User: What surface does this minibinder cover on its target, a bacterial BrnT family toxin?

Target: MVYTKNKSFSFEWDNLKSEKNLKKHGVSFELAMTVFDDPWAWITTDEKHSTVTEVREWIVGLSDNGVLVVVFTKRLHGKVYRIISARAASRRERRIYEDFKKLSF

Starting binder: SNEIDDSGETPDQRVDHDDILEESKTFLSIAKRMQAAKAAGDTGAFDAARKEMEAHIARVKAKAAADSSYKDLVDFFEKVFPKLLQ

A model of the two together, with the target as the first chain:
């Protein structure tokens, strides 16, 4: 599933959470937003961390600086994407991302 | 502060998707064997790997019925698998 061709949505986040994420993972939420421009990004619902009122998802994709894993939820019927956390993809995650990209030609 | 974890986040960035990654790794392993068998003209090995892939996708589909985290992965597998059969 690719979300990045037409941005009819905006991003939001908690500023304190963004600061903690930058200190802990070295990834700004501004950088994390750029993953959503990757046509090869793949998204999965995170049912274990979702609630009835908040479906949590994660996206693995290429940002302006490397492959990231970004956790987010959709608000306002998909008009707003709330970024919850972001980190660099592990070596395993990057390899899987690249291998799928090769299969998709 | 009262805004930390107001969205129901886990304490660390340990997204529990290792199971998704393991199913993805299995898919890729079988896909590589199908491609190698095809390149070698080994129809027996190709057919065996194809049947393994069908069984793998079926198992992940069964997981998707109980856990929606697997639904997008199954959709992706089902999009890619026919291309491997060419």
């Amino acid at each position: 599933m690719v979300y990045t061709k037409n941005k009819s949505f905006s991003f939001e986040w908690d500023n304190l959470k963004s600061e903690k994420n930058l200190k802990k993972h070295g990834v700004s939420f501004e950088l994390a937003m750029t993953v959503f421009d990757d046509p090869w990004a793949w998204i999965t619902t995170d049912e274990k961390h979702s609630t009835v009122t908040e479906v949590r998802e994660w996206i693995v994709g290429l940002s302006d600086n490397g492959v990231l894993v970004v956790v987010f939820t959709k608000r306002l019927h998909g008009k707003v994407y709330r970024i919850i956390s972001a980190r660099a993809a592990s070596r395993r995650e990057r390899r899987i991302y690249e291998d799928f990209k090769k299969l998709s030609f | 502060s009262n805004e930390i974890d107001d969205s129901g986040e886990t304490p660390d960035q340990r997204v529990d998707h290792d199971d998704i990654l393991e199913e993805s790794k299995t898919f890729l392993s079988i896909a590589k064997r199908m491609q190698a068998a095809k390149a070698a003209g080994d129809t027996g090995a190709f057919d065996a790997a194809r049947k393994e892939m069908e069984a793998h996708i079926a198992r992940v589909k069964a997981k998707a019925a109980a856990d929606s985290s697997y639904k997008d992965l199954v959709d992706f597998f089902e999009k890619v698998f026919p291309k491997l059969l060419q």

Model: It covers strands bearing the target's Trp42 and Trp58, a loop around Lys48, and a helix presenting Arg92, Ile96 and Phe100. The binder meets them mainly through its first and third helices and an early loop. All structures and outcomes here are computed predictions, not measurements.

User: Could threonine in place of the binder's Asp72 weaken the interaction?

Model: That is unlikely; predicted binding stays similar. Either side chain rests against the target's Thr44 from the third helix, so the charge seems dispensable. The starting design remains the incumbent, the best so far, on which each candidate is built.

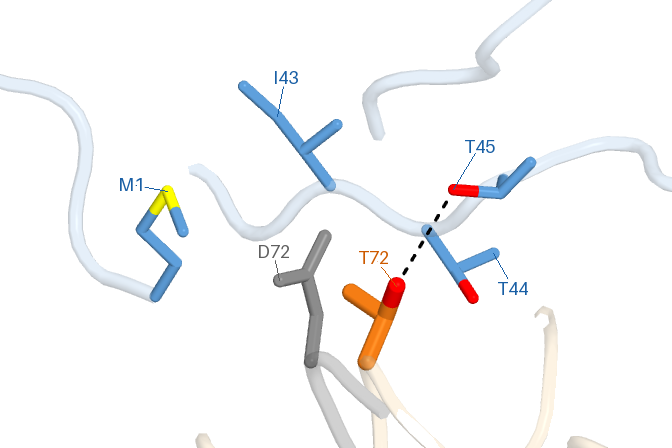
Threonine (orange) in place of the binder's Asp72 (gray), with target Ile43, Thr44 and Thr45 (blue). Here and below, any dashes link polar atoms that lie close in one sampled model; the text goes by what most predictions agree on, which may be fewer bonds.

User: Would valine in place of Ser24 be worth keeping?

Model: Not especially; modelled binding barely changes, so the incumbent stays. This first-helix position trades contact with the target's Phe100 for Trp42 and Ile96, apparently an even exchange.

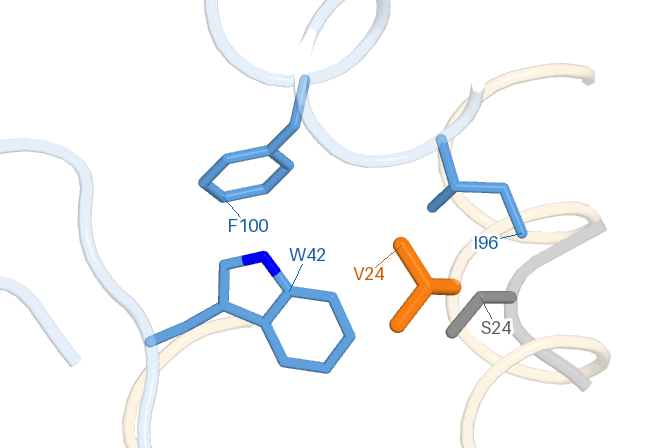
Valine in place of Ser24, with target Trp42, Ile96 and Phe100.

User: In what direction, if any, would lysine in place of Asp18 move binding?

Model: It is predicted to stay put, and the swap is dropped. The first helix loses a salt bridge to the target's Arg92, and lysine finds no steady partner. That bridge may matter little, or a new contact between binder Ala31 and target Leu103 may compensate.

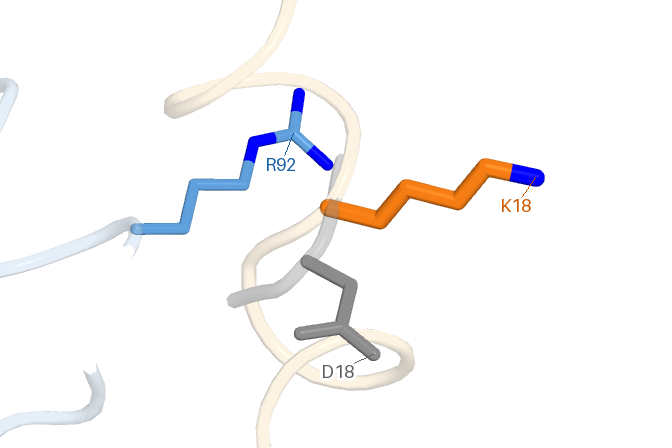
Lysine in place of Asp18, with target Arg92.

User: Is leucine in place of Asp16 a favourable change?

Model: Yes, predicted binding improves greatly, and this candidate becomes the incumbent. The first-helix aspartate pairs with the target's Lys48, whereas leucine lies against its Asp46 and Trp58. Covering the tryptophan ring with a nonpolar side chain probably helps. The whole binder also shifts, separating its Asp67 from the like-charged target Glu47, so the benefit may not all be local.

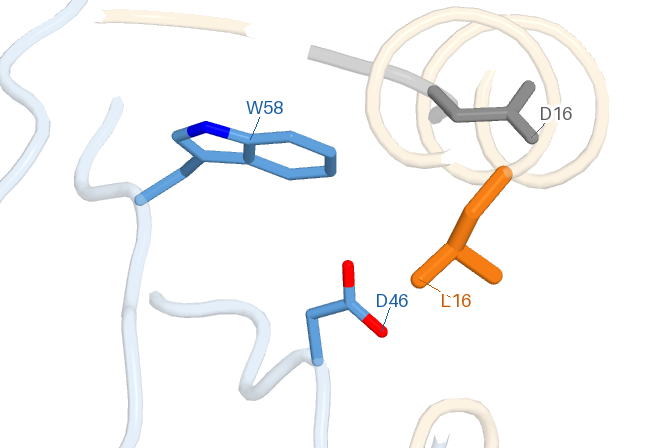
Leucine in place of Asp16, with target Asp46 and Trp58 and the old binder overlaid on the new pose.

User: Which way does affinity move with leucine in place of Phe76?

Model: Upward in the prediction, so the swap is kept. Both side chains reach from the third helix to the target's Phe100, and the contacts do not explain the gain.

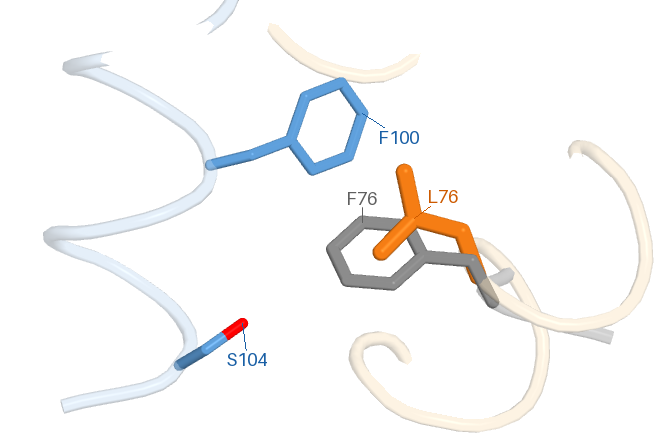
Leucine in place of Phe76, with target Phe100 and Ser104.

User: How would isoleucine in place of Phe27 change the interaction?

Model: It is expected to weaken it sharply, so phenylalanine stays. Isoleucine still touches the target's Phe100 from the first helix, but the binder's Phe77 loses its own contact with that residue. A flat ring at position 27 may support this cluster in a way a branched side chain cannot.

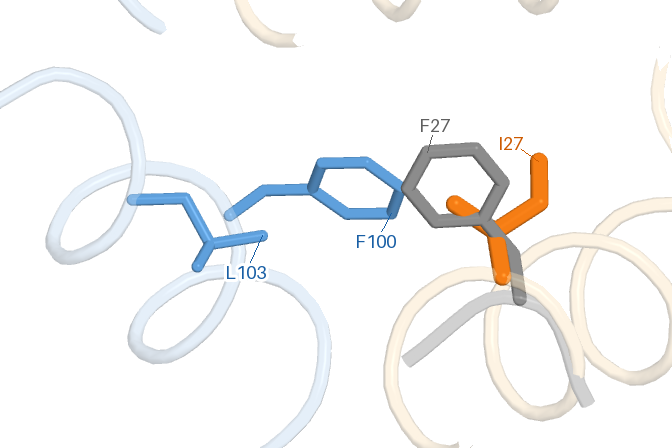
Isoleucine in place of Phe27, with target Phe100 and Leu103.

User: Could threonine in place of Lys25 weaken binding?

Model: That is unlikely; it is predicted to strengthen it, and it joins the incumbent. Lysine only grazes the target's Ile96, while threonine hydrogen bonds to its Arg92, although binder Leu21 loses touch with that arginine. A small, neutral hydroxyl group plausibly suits this first-helix site beside a positive charge.

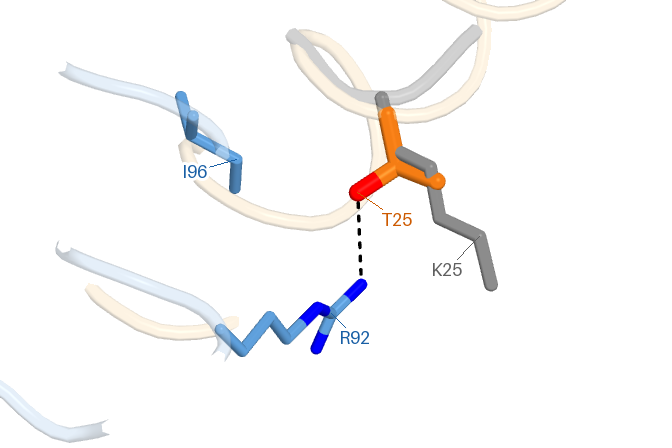
Threonine in place of Lys25, with target Arg92 and Ile96.

User: Would alanine in place of Asp6 be worth adopting?

Model: Not especially; computed binding hardly moves, and aspartate stays. In the incumbent this loop residue merely brushes the target's Lys24 and Ser85, and alanine brushes only the lysine, so little seems at stake.

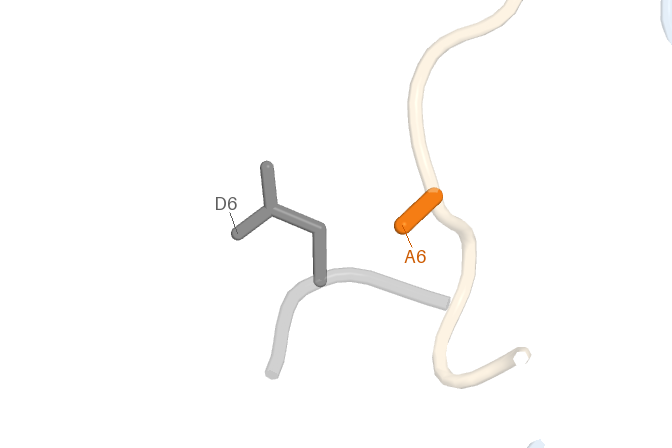
Alanine in place of Asp6, with the old binder overlaid on the new pose.

User: Where does binding go with aspartate in place of Glu22, glutamine in place of Ser24 and asparagine in place of Asp72?

Model: Upward, by the prediction, and all three carry forward. Aspartate keeps the salt bridge to the target's Arg92. Glutamine adds target Trp42 to the Ile96 and Phe100 that serine touches in the incumbent. Asparagine replaces glancing contacts with a hydrogen bond to the backbone of target Ile43. No single swap can be given the credit.

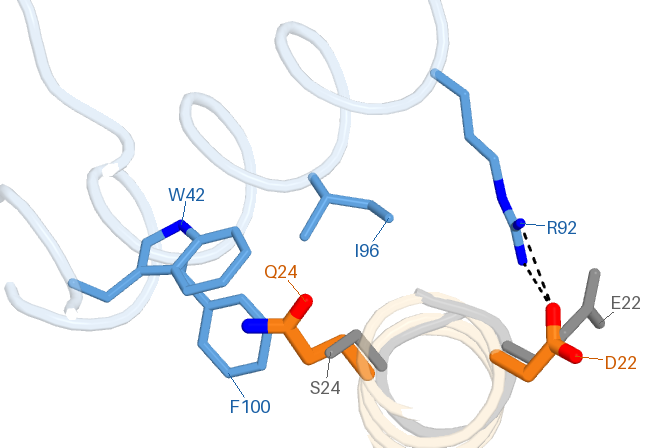
Glutamine in place of Ser24 and aspartate in place of Glu22, with target Trp42, Arg92, Ile96 and Phe100.

User: Are tryptophan in place of Leu21, arginine in place of Leu28 and tryptophan in place of Ser69 favourable together?

Model: No, predicted binding is far worse, and the incumbent stands. Its two first-helix leucines cover target residues including Trp42, Ile96 and Phe100, and its third-helix serine bonds to the backbone of target Thr45. The candidate cannot be placed reliably, so its contacts are unknown. Added bulk or charge may disrupt the fit, but the blame cannot be divided.

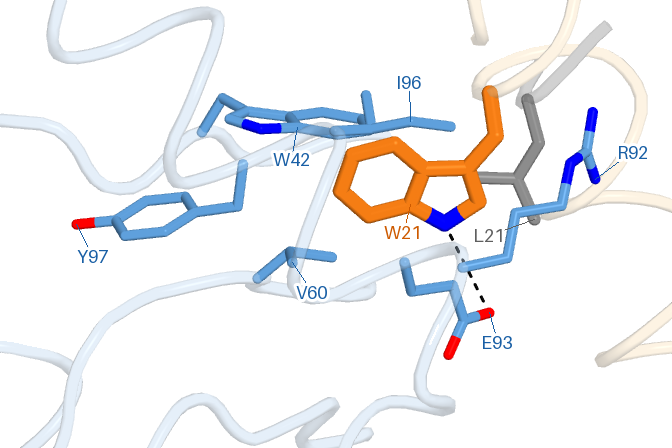
Tryptophan in place of Leu21, with target Trp42, Glu93 and Ile96.

User: Which way does affinity move with asparagine in place of Asp12, arginine in place of Gln24 and glutamate in place of Val80?

Model: Downward in the model, so none is kept. Asparagine still meets the target's His49, and arginine retains glutamine's partners. On the third helix, glutamate gives up valine's packing against target Phe100 and Leu103 for a hydrogen bond to Ser104. Charges on this nonpolar patch may be costly, though no swap is isolated.

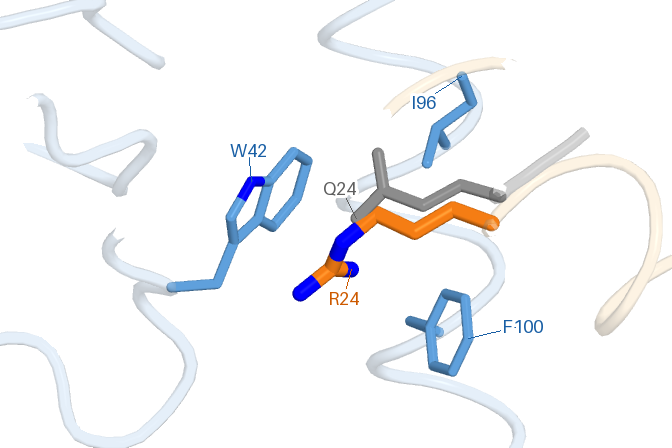
Arginine in place of Gln24, with target Trp42, Ile96 and Phe100.

User: How would methionine in place of Gln24 change the interaction?

Model: It is predicted to change little, so glutamine stays. Both span the target's Trp42, Ile96 and Phe100, suggesting that either long, neutral side chain serves.

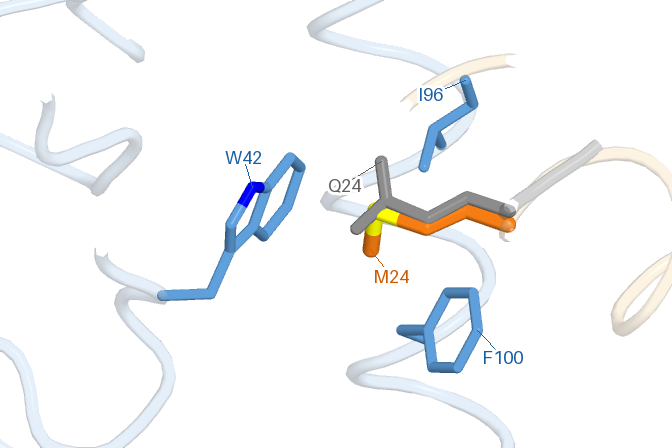
Methionine in place of Gln24, with target Trp42, Ile96 and Phe100.

User: Could glutamate in place of Asp12 weaken binding?

Model: Probably not; modelled binding stays similar, and the incumbent holds. Early in the first helix, the longer acid keeps the same charge and the same contact with the target's His49.

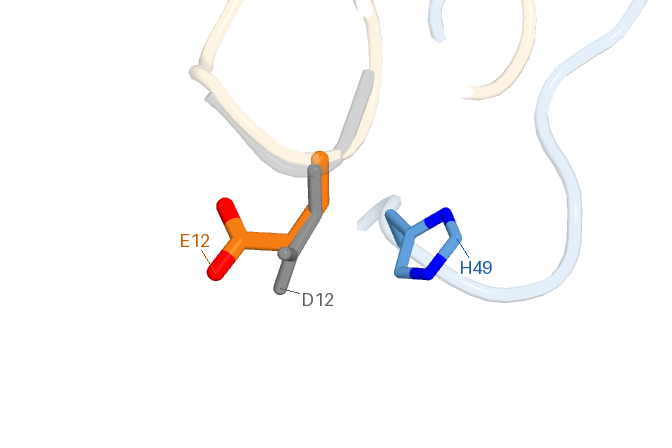
Glutamate in place of Asp12, with target His49.

User: Would methionine in place of Glu9 be worth keeping?

Model: Yes, predicted binding improves, making this the incumbent. From the early loop, glutamate only skims the target's Arg56, Trp58 and Val71. Methionine settles against the latter two, probably because a flexible, nonpolar chain suits them better than a charge does.

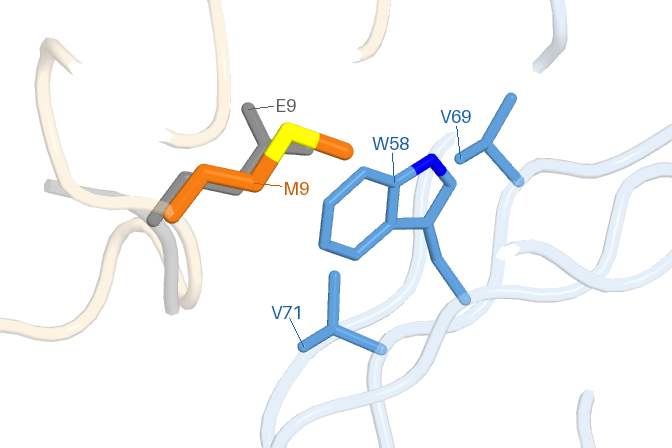
Methionine in place of Glu9, with target Trp58, Val69 and Val71.

User: In what direction, if any, would tyrosine in place of Phe27 move binding?

Model: It is expected to stay level, so phenylalanine remains. Tyrosine keeps the contact with the target's Phe100. Set beside the isoleucine result, this suggests that the aromatic ring is what matters.

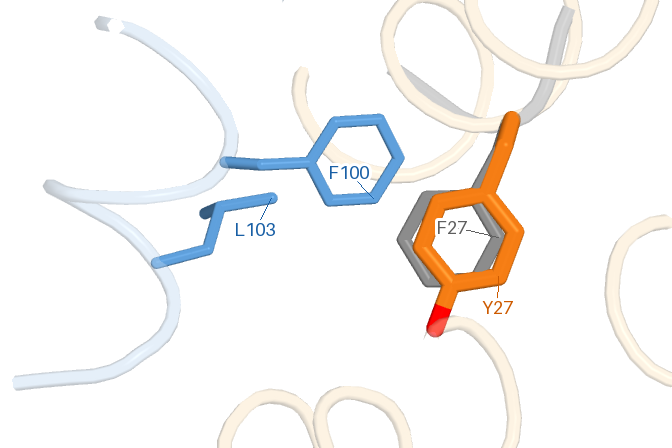
Tyrosine in place of Phe27, with target Phe100 and Leu103.

User: Is leucine in place of Val80 favourable?

Model: It is neutral in the prediction, and valine stays. Leucine keeps the target's Phe100 and Leu103 and also reaches Ser104, but the extra contact brings no evident benefit.

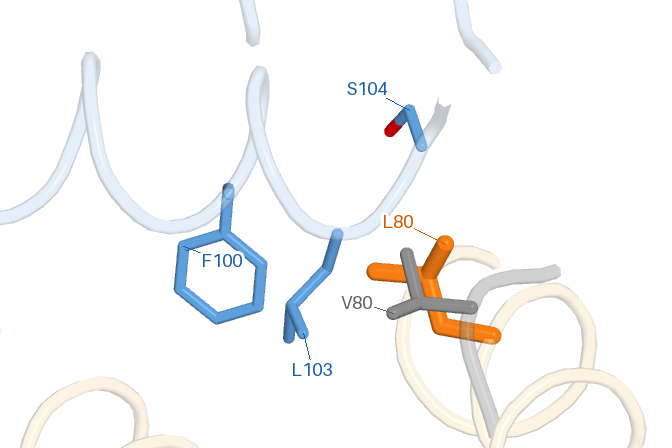
Leucine in place of Val80, with target Phe100, Leu103 and Ser104.

User: How would tyrosine in place of Met9, valine in place of His17 and phenylalanine in place of Asn72 change the interaction?

Model: They are predicted to weaken it greatly, and all are dropped. Tyrosine keeps the target's Trp58 but loses Val71. Valine, on the first helix, lacks histidine's hydrogen bonds to target Trp58 and Glu93. Phenylalanine lies against target Trp42 and Thr44 but forfeits the backbone bond to Ile43. The binder's Gln13 also lets go of target Asp46 and Trp58. Lost hydrogen bonds are a plausible cause, though no one swap can be singled out.

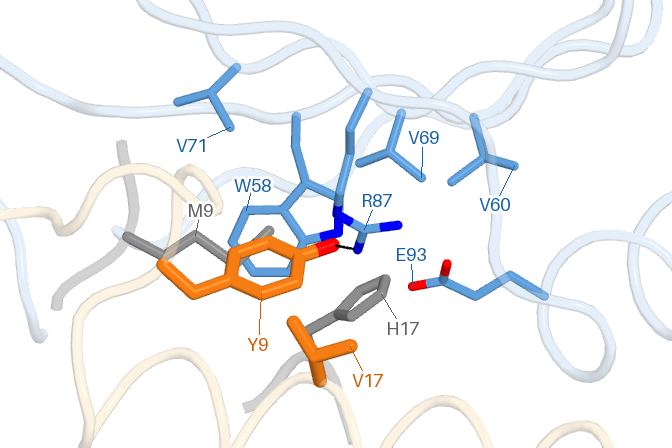
Tyrosine in place of Met9 and valine in place of His17, with target Trp58, Val71 and Glu93.

User: Which design is best overall, and what does this target want?

Model: The best carries Met9, Leu16, Asp22, Gln24, Thr25, Asn72 and Leu76. It is predicted to bind far better than the start, with a confidently modelled interface.

Final binder: SNEIDDSGMTPDQRVLHDDILDEQTTFLSIAKRMQAAKAAGDTGAFDAARKEMEAHIARVKAKAAADSSYKNLVDLFEKVFPKLLQ

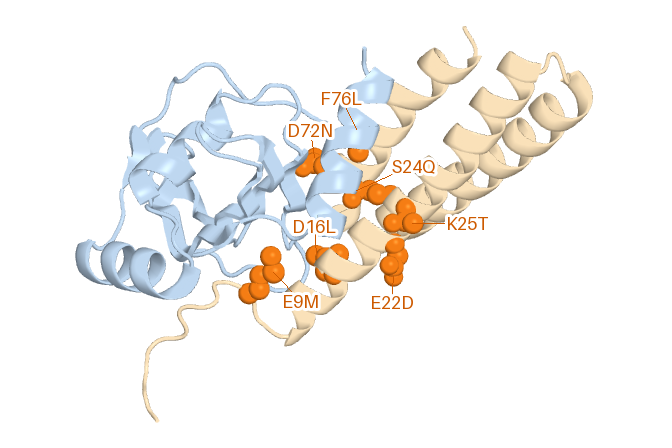
The final complex, with the target pale blue, the binder pale orange and side chains that differ from the start as orange spheres.

The predictions favour nonpolar cover for two patches. At the target's Trp58, that means leucine at binder position 16, the largest gain, and methionine at 9. Around the target's Phe100, it means an aromatic ring at binder position 27, leucine at 76, and valine or leucine at 80, with glutamine or methionine at 24.

They also favour threonine at binder position 25, facing the target's Arg92. The binder's Leu21 and Leu28 and its hydrogen-bonding His17, Ser69 and Asn72 look worth preserving, though that evidence comes from combined swaps. Avoid the original acids at binder positions 9 and 16 and isoleucine at 27, and, less certainly, extra bulk at 21 or 69 and charges at 24, 28 or 80.